The target is the DUF3783 domain-containing protein from Neglectibacter timonensis.

Target sequence: MSVPTILLYEIDPQKESRLKLLCLALKIKVRQVKKEEYQETLAALCGMEPLLGGLYSGSELGEEMLVMANFPTRLLEAFLQKYRRKKLAPIALKAVLTETNLRWDSLQLHEELKREHEEMHGVEKG

Starting minibinder sequence: KKKLKKKLEKLKKKIEKFGKKAEKKGRIHSFSPYLYVLDEFDDDDDDDDEESDKLYKELIKYALKIFKKIKKKKKQ

Backbone model:
């Protein structure tokens, strides 16, 4: 069925190495998303659909992003606890794969996460 | 320690606000706003303090509880 998967975007190499070890211990599949794949759907990147074979040549996101897919509740708790215990600097843009966003690509998700971040600062644009 | 508990209560209220907003709109926001709230808990001076670890876990459970309630209502 569905394997717990984490998509990593433009993560600092040292943090990424520690994240890989953390994910290995928790049996989370790690997928390092390359810029050329940013126009693939999130579902495809998580292995739920075939990749389109996209060749995106535009700009990088410019910041770290992380997507958690198919995490049971207990796994999500464990991941967050362990991440904090390892004293890793937070990744500001984090999301969970949902039925709403699974057909989005990474560029669309990035824009939405930026919008949500602005809402948390008390400004909603609508 | 007292500051952490006060911060915990503040962050729980933020989670409630996002949950109520999601419920009113009938759409689930991504879990991202709750994840951002969880990141606000993490102080630079967190030692391997058992109490802060316990409070962080409490915040995680609270965020998941709210998120799960909204998903359940949406499926009804």
């Amino acid at each position: 069925m569905s394997v717990p998967t984490i998509l990593l975007y433009e993560i600092d190499p040292q943090k990424e190495s520690r994240l890989k070890l953390l994910c290995l211990a928790l049996k989370i599949k790690v997928r390092q998303v390359k810029k050329e794949e940013y126009q693939e759907t999130l579902a495809a990147l998580c292995g739920m659909e075939p990749l389109l074979g996209g060749l995106y040549s535009g700009s990088e996101l410019g910041e770290e992003m992380l997507v958690m897919a198919n995490f049971p509740t207990r796994l999500l708790e464990a991941f967050l606890q362990k991440y904090r215990r390892k004293k890793l600097a937070p990744i500001a843009l984090k999301a969970v794969l949902t039925e709403t966003n699974l057909r989005w690509d990474s560029l669309q998700l990035h824009e939405e996460l930026k919008r949500e971040h602005e809402e948390m600062h008390g400004v909603e644009k609508g | 320690k007292k500051k952490l508990k006060k911060k915990l209560e503040k962050l729980k209220k933020k989670i409630e606000k996002f949950g109520k907003k999601a419920e009113k709109k009938g759409r689930i926001h991504s879990f991202s706003p709750y994840l951002y709230v969880l990141d606000e808990f993490d102080d630079d001076d967190d030692d391997d303090d058992e109490e802060s670890d316990k409070l962080y876990k409490e915040l995680i459970k609270y965020a998941l509880k709210i998120f799960k309630k909204i998903k359940k209502k949406k499926k009804q």

Every structure and binding outcome described here comes from computation, not from laboratory measurement.

## Design 1: F31M, S52F, L64Y

Substituting F31M, S52F and L64Y in the binder leaves predicted affinity about the same. In the binder's second helix, Met31 keeps the phenylalanine's contact with target Val96 and Leu76. In the third, Phe52 trades a hydrogen bond to target Arg84 for packing against it, and position 64 shifts from target Glu77 to Thr73 and Leu76. These exchanges bring no clear net gain, so the starting design remains the parent sequence, the one on which new substitutions are made.

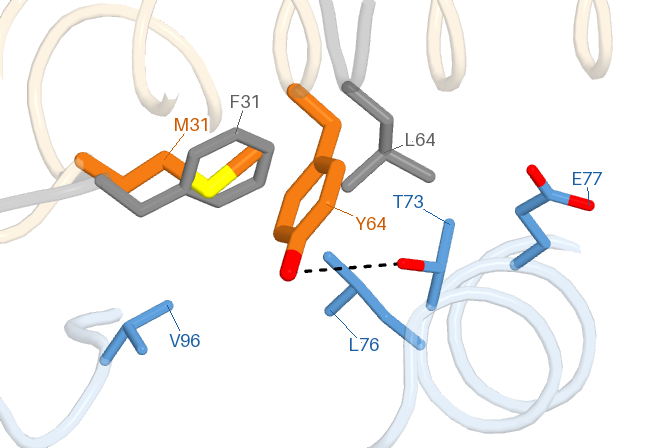
L64Y and F31M near target Thr73, Leu76, Glu77 and Val96, with old side chains in gray, new ones in orange and target residues in blue. In every panel, a dashed line is a polar contact in that particular model; only those that persist from model to model count as bonds in the text.

## Design 2: V37A, D46E

With V37A and D46E, the design comes out behind in the prediction. Neither helical position 37 nor loop position 46 has a steady target contact in the parent sequence, and afterward Ala37 only grazes target Met120. Binder Lys21 loses its salt bridge to target Glu119, but other contacts form, leaving no clear explanation for the decline.

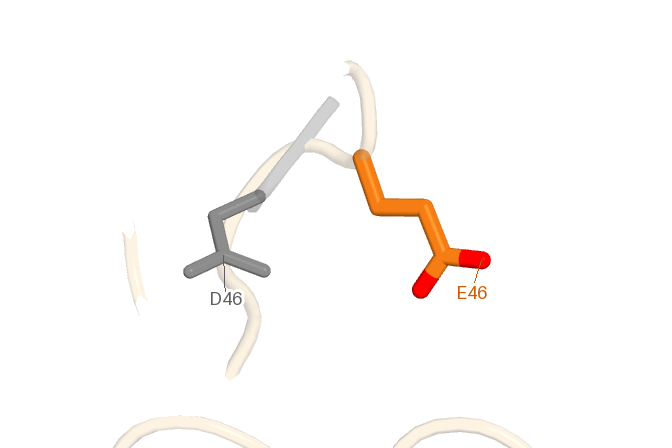
D46E, with the old binder overlaid on the new pose and no target residue near enough to draw.

## Design 3: F31I, Y56Q, K57T

Predicted affinity falls sharply with F31I, Y56Q and K57T. Binder Tyr56 normally lies across target Leu80, Gln81 and Arg84, whereas glutamine reaches only Arg84. Thr57 still touches target Gln81, and Ile31 gives up target Leu76 while gaining a backbone hydrogen bond to Lys94. Losing the tyrosine's broad ring is a plausible cause, though the three substitutions cannot be separated.

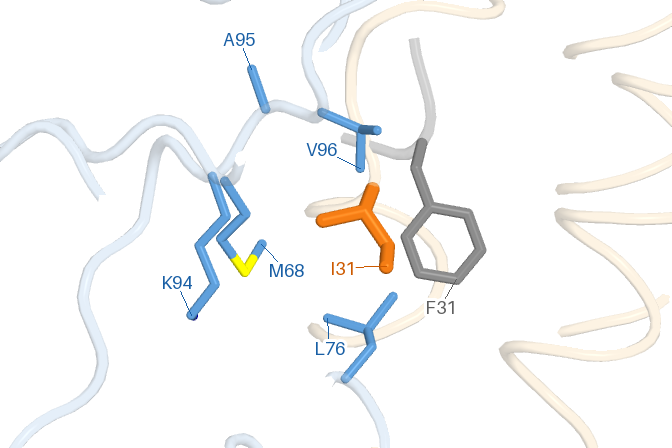
F31I beside target Met68, Leu76, Lys94, Ala95 and Val96.

## Design 4: H29Y, D39W, K57N

The combination H29Y, D39W and K57N is predicted to diminish binding. Loop residue Tyr29 picks up target Trp104 and Glu112, and Asn57 hydrogen-bonds to target Gln81. In the second helix, Trp39 covers target Pro90, Ile91 and Ala92 but cannot replace the aspartate's salt bridge to Lys94. That lost charge pair, along with binder Tyr56 slipping off target Leu80, may outweigh the added aromatic packing.

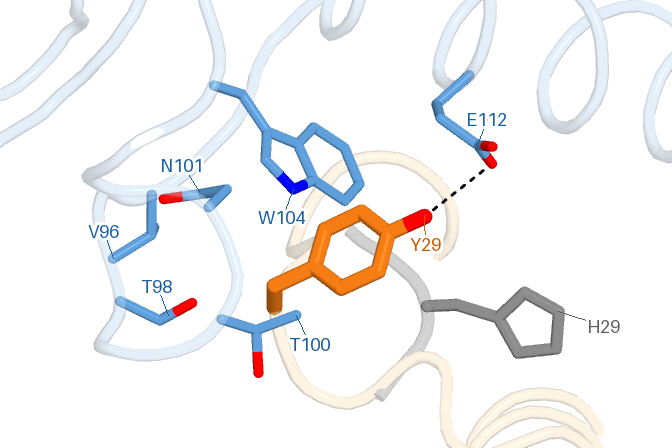
H29Y near target Trp104 and Glu112, with the old binder overlaid on the new pose.

## Design 5: V37M, D53K, Y56W

Together, V37M, D53K and Y56W are predicted to destabilize the complex substantially. Asp53, in the binder's third helix, pairs with target Arg84 and Arg85. Lysine removes those salt bridges and puts a positive charge beside Arg85. Since Trp56 keeps the tyrosine's packing partners and Met37 gains target Met120, charge reversal is the likeliest culprit, although the bulkier side chains may contribute.

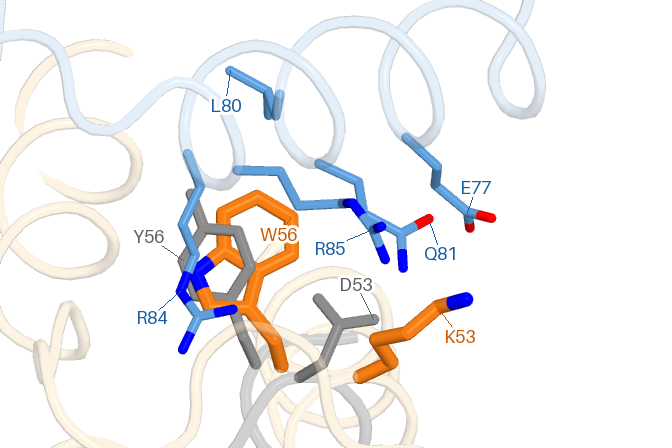
Y56W and D53K against target Glu77, Leu80, Gln81, Arg84 and Arg85.

## Design 6: K21H, V37I, D39E

K21H, V37I and D39E come out roughly level with the parent sequence in the prediction and are not kept. In the first helix, His21 exchanges a salt bridge to target Glu119 for contact with Val123, while Ile37 in the second only brushes target Met120. Glu39 leaves target Pro90 but preserves the salt bridge to Lys94, suggesting that either acidic side chain can serve here.

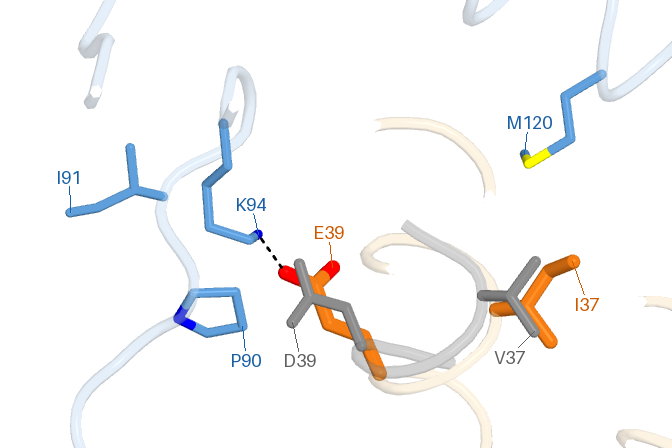
D39E and V37I with target Pro90, Ile91, Lys94 and Met120.

## Design 7: S32R, D53K, Y56E

The design carrying S32R, D53K and Y56E comes out far behind in the prediction. It yields no reliable bound structure, so only the old contacts offer clues. Little Ser32 hydrogen-bonds to the backbone of target Lys94, where arginine may not fit. The other substitutions remove an acid facing the target's arginines and a ring resting on its Leu80, and either loss could add to the damage.

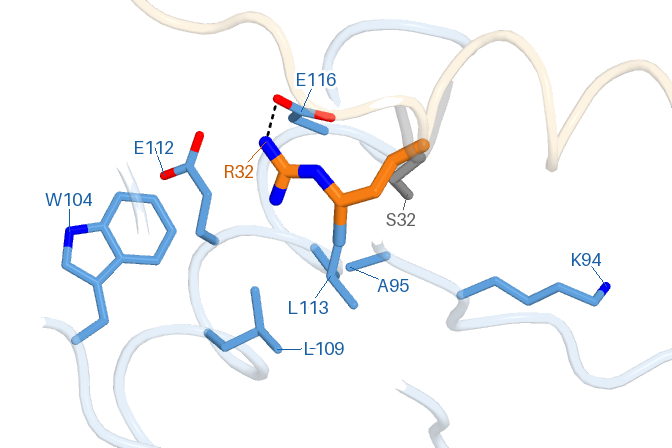
S32R among target residues including Lys94, Ala95, Leu113 and Glu116.

## Design 8: R27K, D49E, K57L

Predicted affinity rises with R27K, D49E and K57L. Positions that had no steady partner now form salt bridges: loop residue Lys27 with target Glu119, and third-helix Glu49 with target Lys87. Leu57 extends its packing from target Gln81 to Glu77, probably using the carbon stems of these polar side chains. Any of these gains could offset binder Asp42 losing its salt bridge to target Arg84. All three substitutions enter the parent sequence.

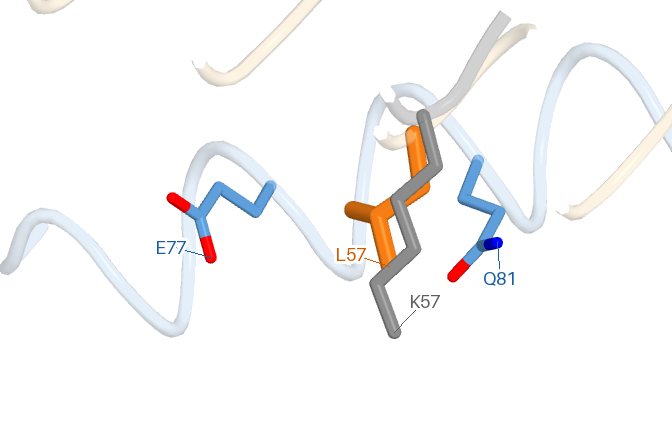
K57L next to target Glu77 and Gln81.

## Design 9: D53P, L57Q

D53P and L57Q are predicted to destabilize the complex. Pro53 retains a backbone hydrogen bond to target Gln81 but loses the salt bridge and packing with Arg85, and proline can also strain a helix. Gln57 replaces leucine's packing with hydrogen bonds to target Glu77 and Gln81. Such bonds compete with water and may be poor compensation.

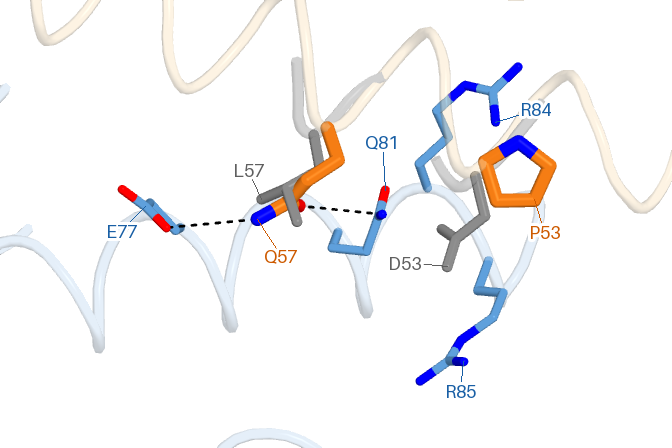
D53P and L57Q facing target Glu77, Gln81, Arg84 and Arg85.

## Design 10: S30T, P33V

Predicted binding holds steady with S30T and P33V. In the loop before the second helix, Thr30 swaps a hydrogen bond to target Glu116 for a backbone bond with Val96 and packing against Leu113. Val33 keeps the proline's contact with target Met120 and adds Glu116. Binder Ile28 meanwhile leaves target Thr100, so the gains and losses may cancel. Neither substitution is retained.

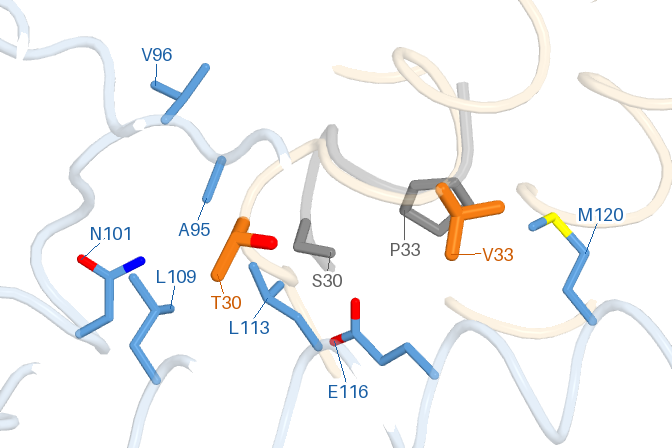
S30T and P33V near target Val96, Leu113, Glu116 and Met120.

## Design 11: S30T, Y36M, K71R

Combining S30T with Y36M and K71R makes little difference to predicted affinity. This time Thr30 reaches target Val96 and Leu113 while still bonding to Glu116, and Arg71 meets target Thr98. Met36 rests on target His117 and Met120 as tyrosine does, but loses the hydrogen bond to the Leu113 backbone. Binder Glu49 also loses its salt bridge, perhaps helping to even the balance. The parent sequence stays as it is.

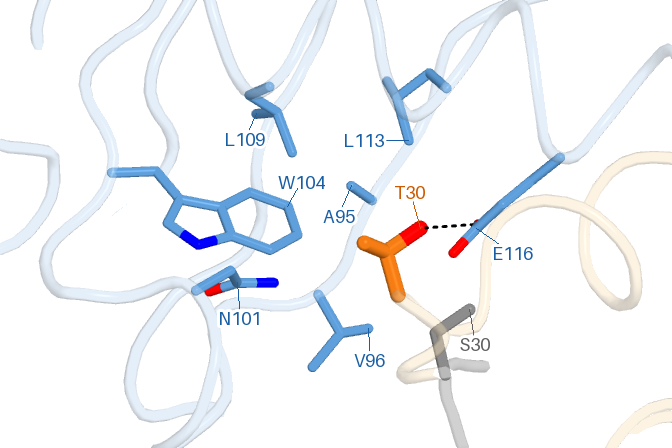
S30T with surrounding target residues, including Val96, Leu113 and Glu116.

## Design 12: S30T, L35F, K71R

S30T, L35F and K71R finish about even with the parent sequence in the prediction. Binder Leu35 already touches target Met68, Leu80 and Lys94, and the larger phenylalanine adds Ala95 and Val96. Thr30 again bonds to the target backbone at Val96, and Arg71 again finds target Thr98. The largely hydrophobic patch around position 35 appears to accept a ring, but contacts disappear elsewhere, and nothing is carried forward.

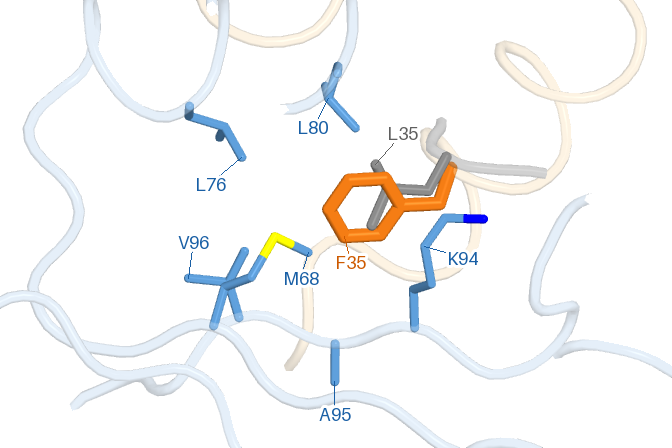
L35F amid target Met68, Leu76, Leu80, Lys94, Ala95 and Val96.

## Design 13: S32I, S52E

With S32I and S52E, predicted affinity falls. Ile32 presses against target Ala95, Leu113 and Glu116, but the serine's hydrogen bond to the Lys94 backbone is gone. Glu52 turns a hydrogen bond with target Arg84 into a salt bridge, which looks chemically reasonable. Suspicion therefore rests on position 32, where a small polar residue may fit better than a branched hydrophobic one.

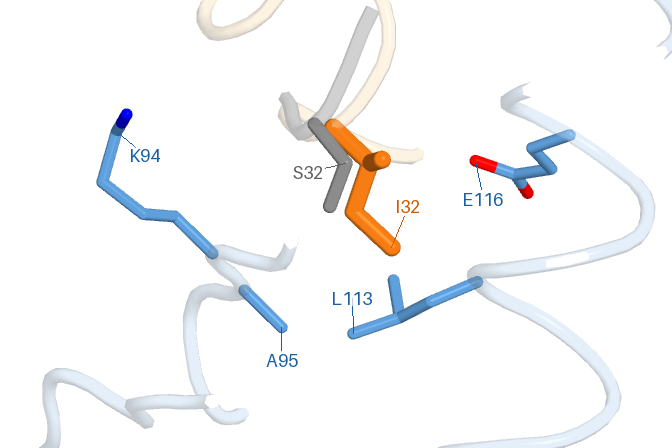
S32I beside target Lys94, Ala95, Leu113 and Glu116.

## Design 14: K21R, D42V, L64K

K21R, D42V and L64K are predicted to boost binding. Where Leu64 simply leans on target Glu77, lysine adds a salt bridge to it and a hydrogen bond to the backbone of target Thr73. Its long stem and charged tip seem suited to this acidic spot. Arg21 stays on target Val123, and Val42, like the aspartate, hardly reaches target Arg84, though neighboring binder Asp43 now pairs with target Arg85. The credit may be shared, and all three substitutions join the parent sequence.

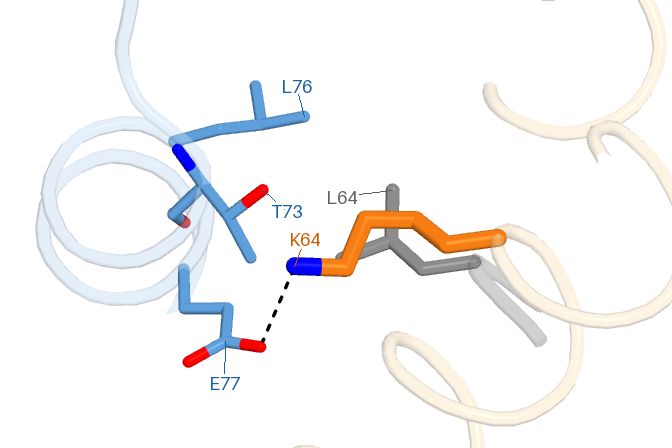
L64K alongside target Thr73, Leu76 and Glu77.

## Design 15: K14I, S32W, D39N

A steep fall in predicted affinity follows K14I, S32W and D39N. Ile14, in the first helix, loses the lysine's salt bridge to target Glu124. Trp32 lies against target Leu113 and Glu116 but forfeits the hydrogen bond to the Lys94 backbone, while Asn39 reduces the salt bridge with that same lysine to a hydrogen bond. Loosening both holds on target Lys94 may be especially costly.

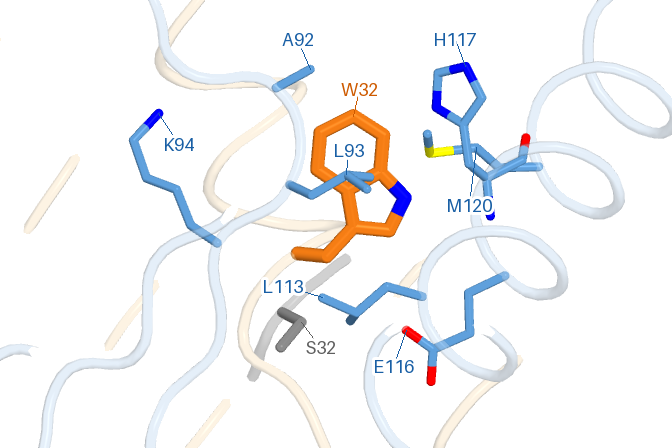
S32W near target Lys94, Leu113, Glu116, His117 and Met120.

## Design 16: F31M, K61R

The pair F31M and K61R comes out ahead in the prediction and is kept. Arg61 maintains lysine's packing and salt bridge with target Glu77, while Met31 makes less contact with target Val96 than phenylalanine does. Arginine's broad charged group may suit the glutamate better. However, binder Lys64 loses its own salt bridge there, and the contacts do not readily explain the gain.

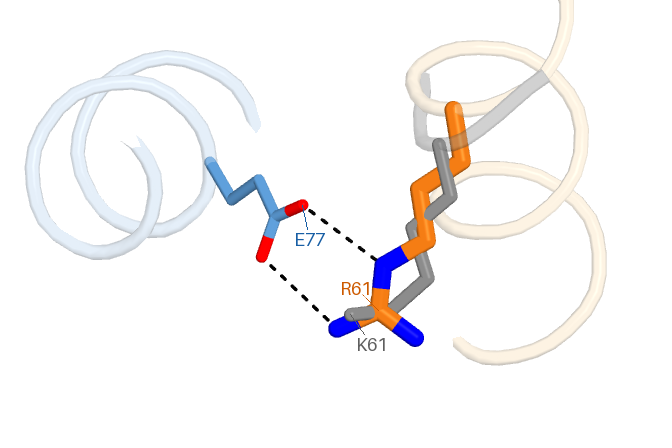
K61R opposite target Glu77.

## What this target wants from a binder

Design 16 is the best overall, far ahead of the starting minibinder in the prediction and with a confidently modelled interface. It carries K21R, R27K, F31M, D42V, D49E, K57L, K61R and L64K.

Final sequence: KKKLKKKLEKLKKKIEKFGKRAEKKGKIHSMSPYLYVLDEFVDDDDDDEEESDKLYLELIRYAKKIFKKIKKKKKQ

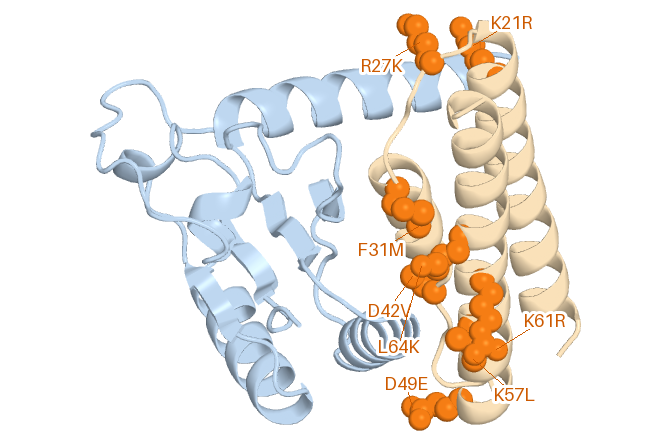
The whole final complex, with the target in pale blue, the binder in pale orange and side chains that differ from the start as orange spheres.

Because substitutions always come in groups, preferences at single positions are inferences. Along the binder's third helix and the loop before it, the predictions favor complementary charges. Acidic Asp43, Glu49 and Asp53 face the target's basic patch of Arg84, Arg85 and Lys87, while Arg61 meets target Glu77. Between these charges, binder Tyr56, Leu57 and Ile60 supply aromatic and aliphatic packing along the target helix that carries Leu80.

In the second helix, the predictions favor a small hydrogen-bonding residue at 32 and an acid at 39, both engaging target Lys94. Binder Pro33, Leu35, Tyr36 and Val37 provide largely hydrophobic cover for target Lys94, His117 and Met120, and nearby binder Lys27 pairs with target Glu119.

The changes to avoid are those that recur in designs predicted to bind less well: bulk at 32, loss of the acid at 39 or 53, replacement of Tyr56, and neutral polar residues at 57. Extra packing at 30, 33 or 35 appears tolerated but brings no clear predicted benefit.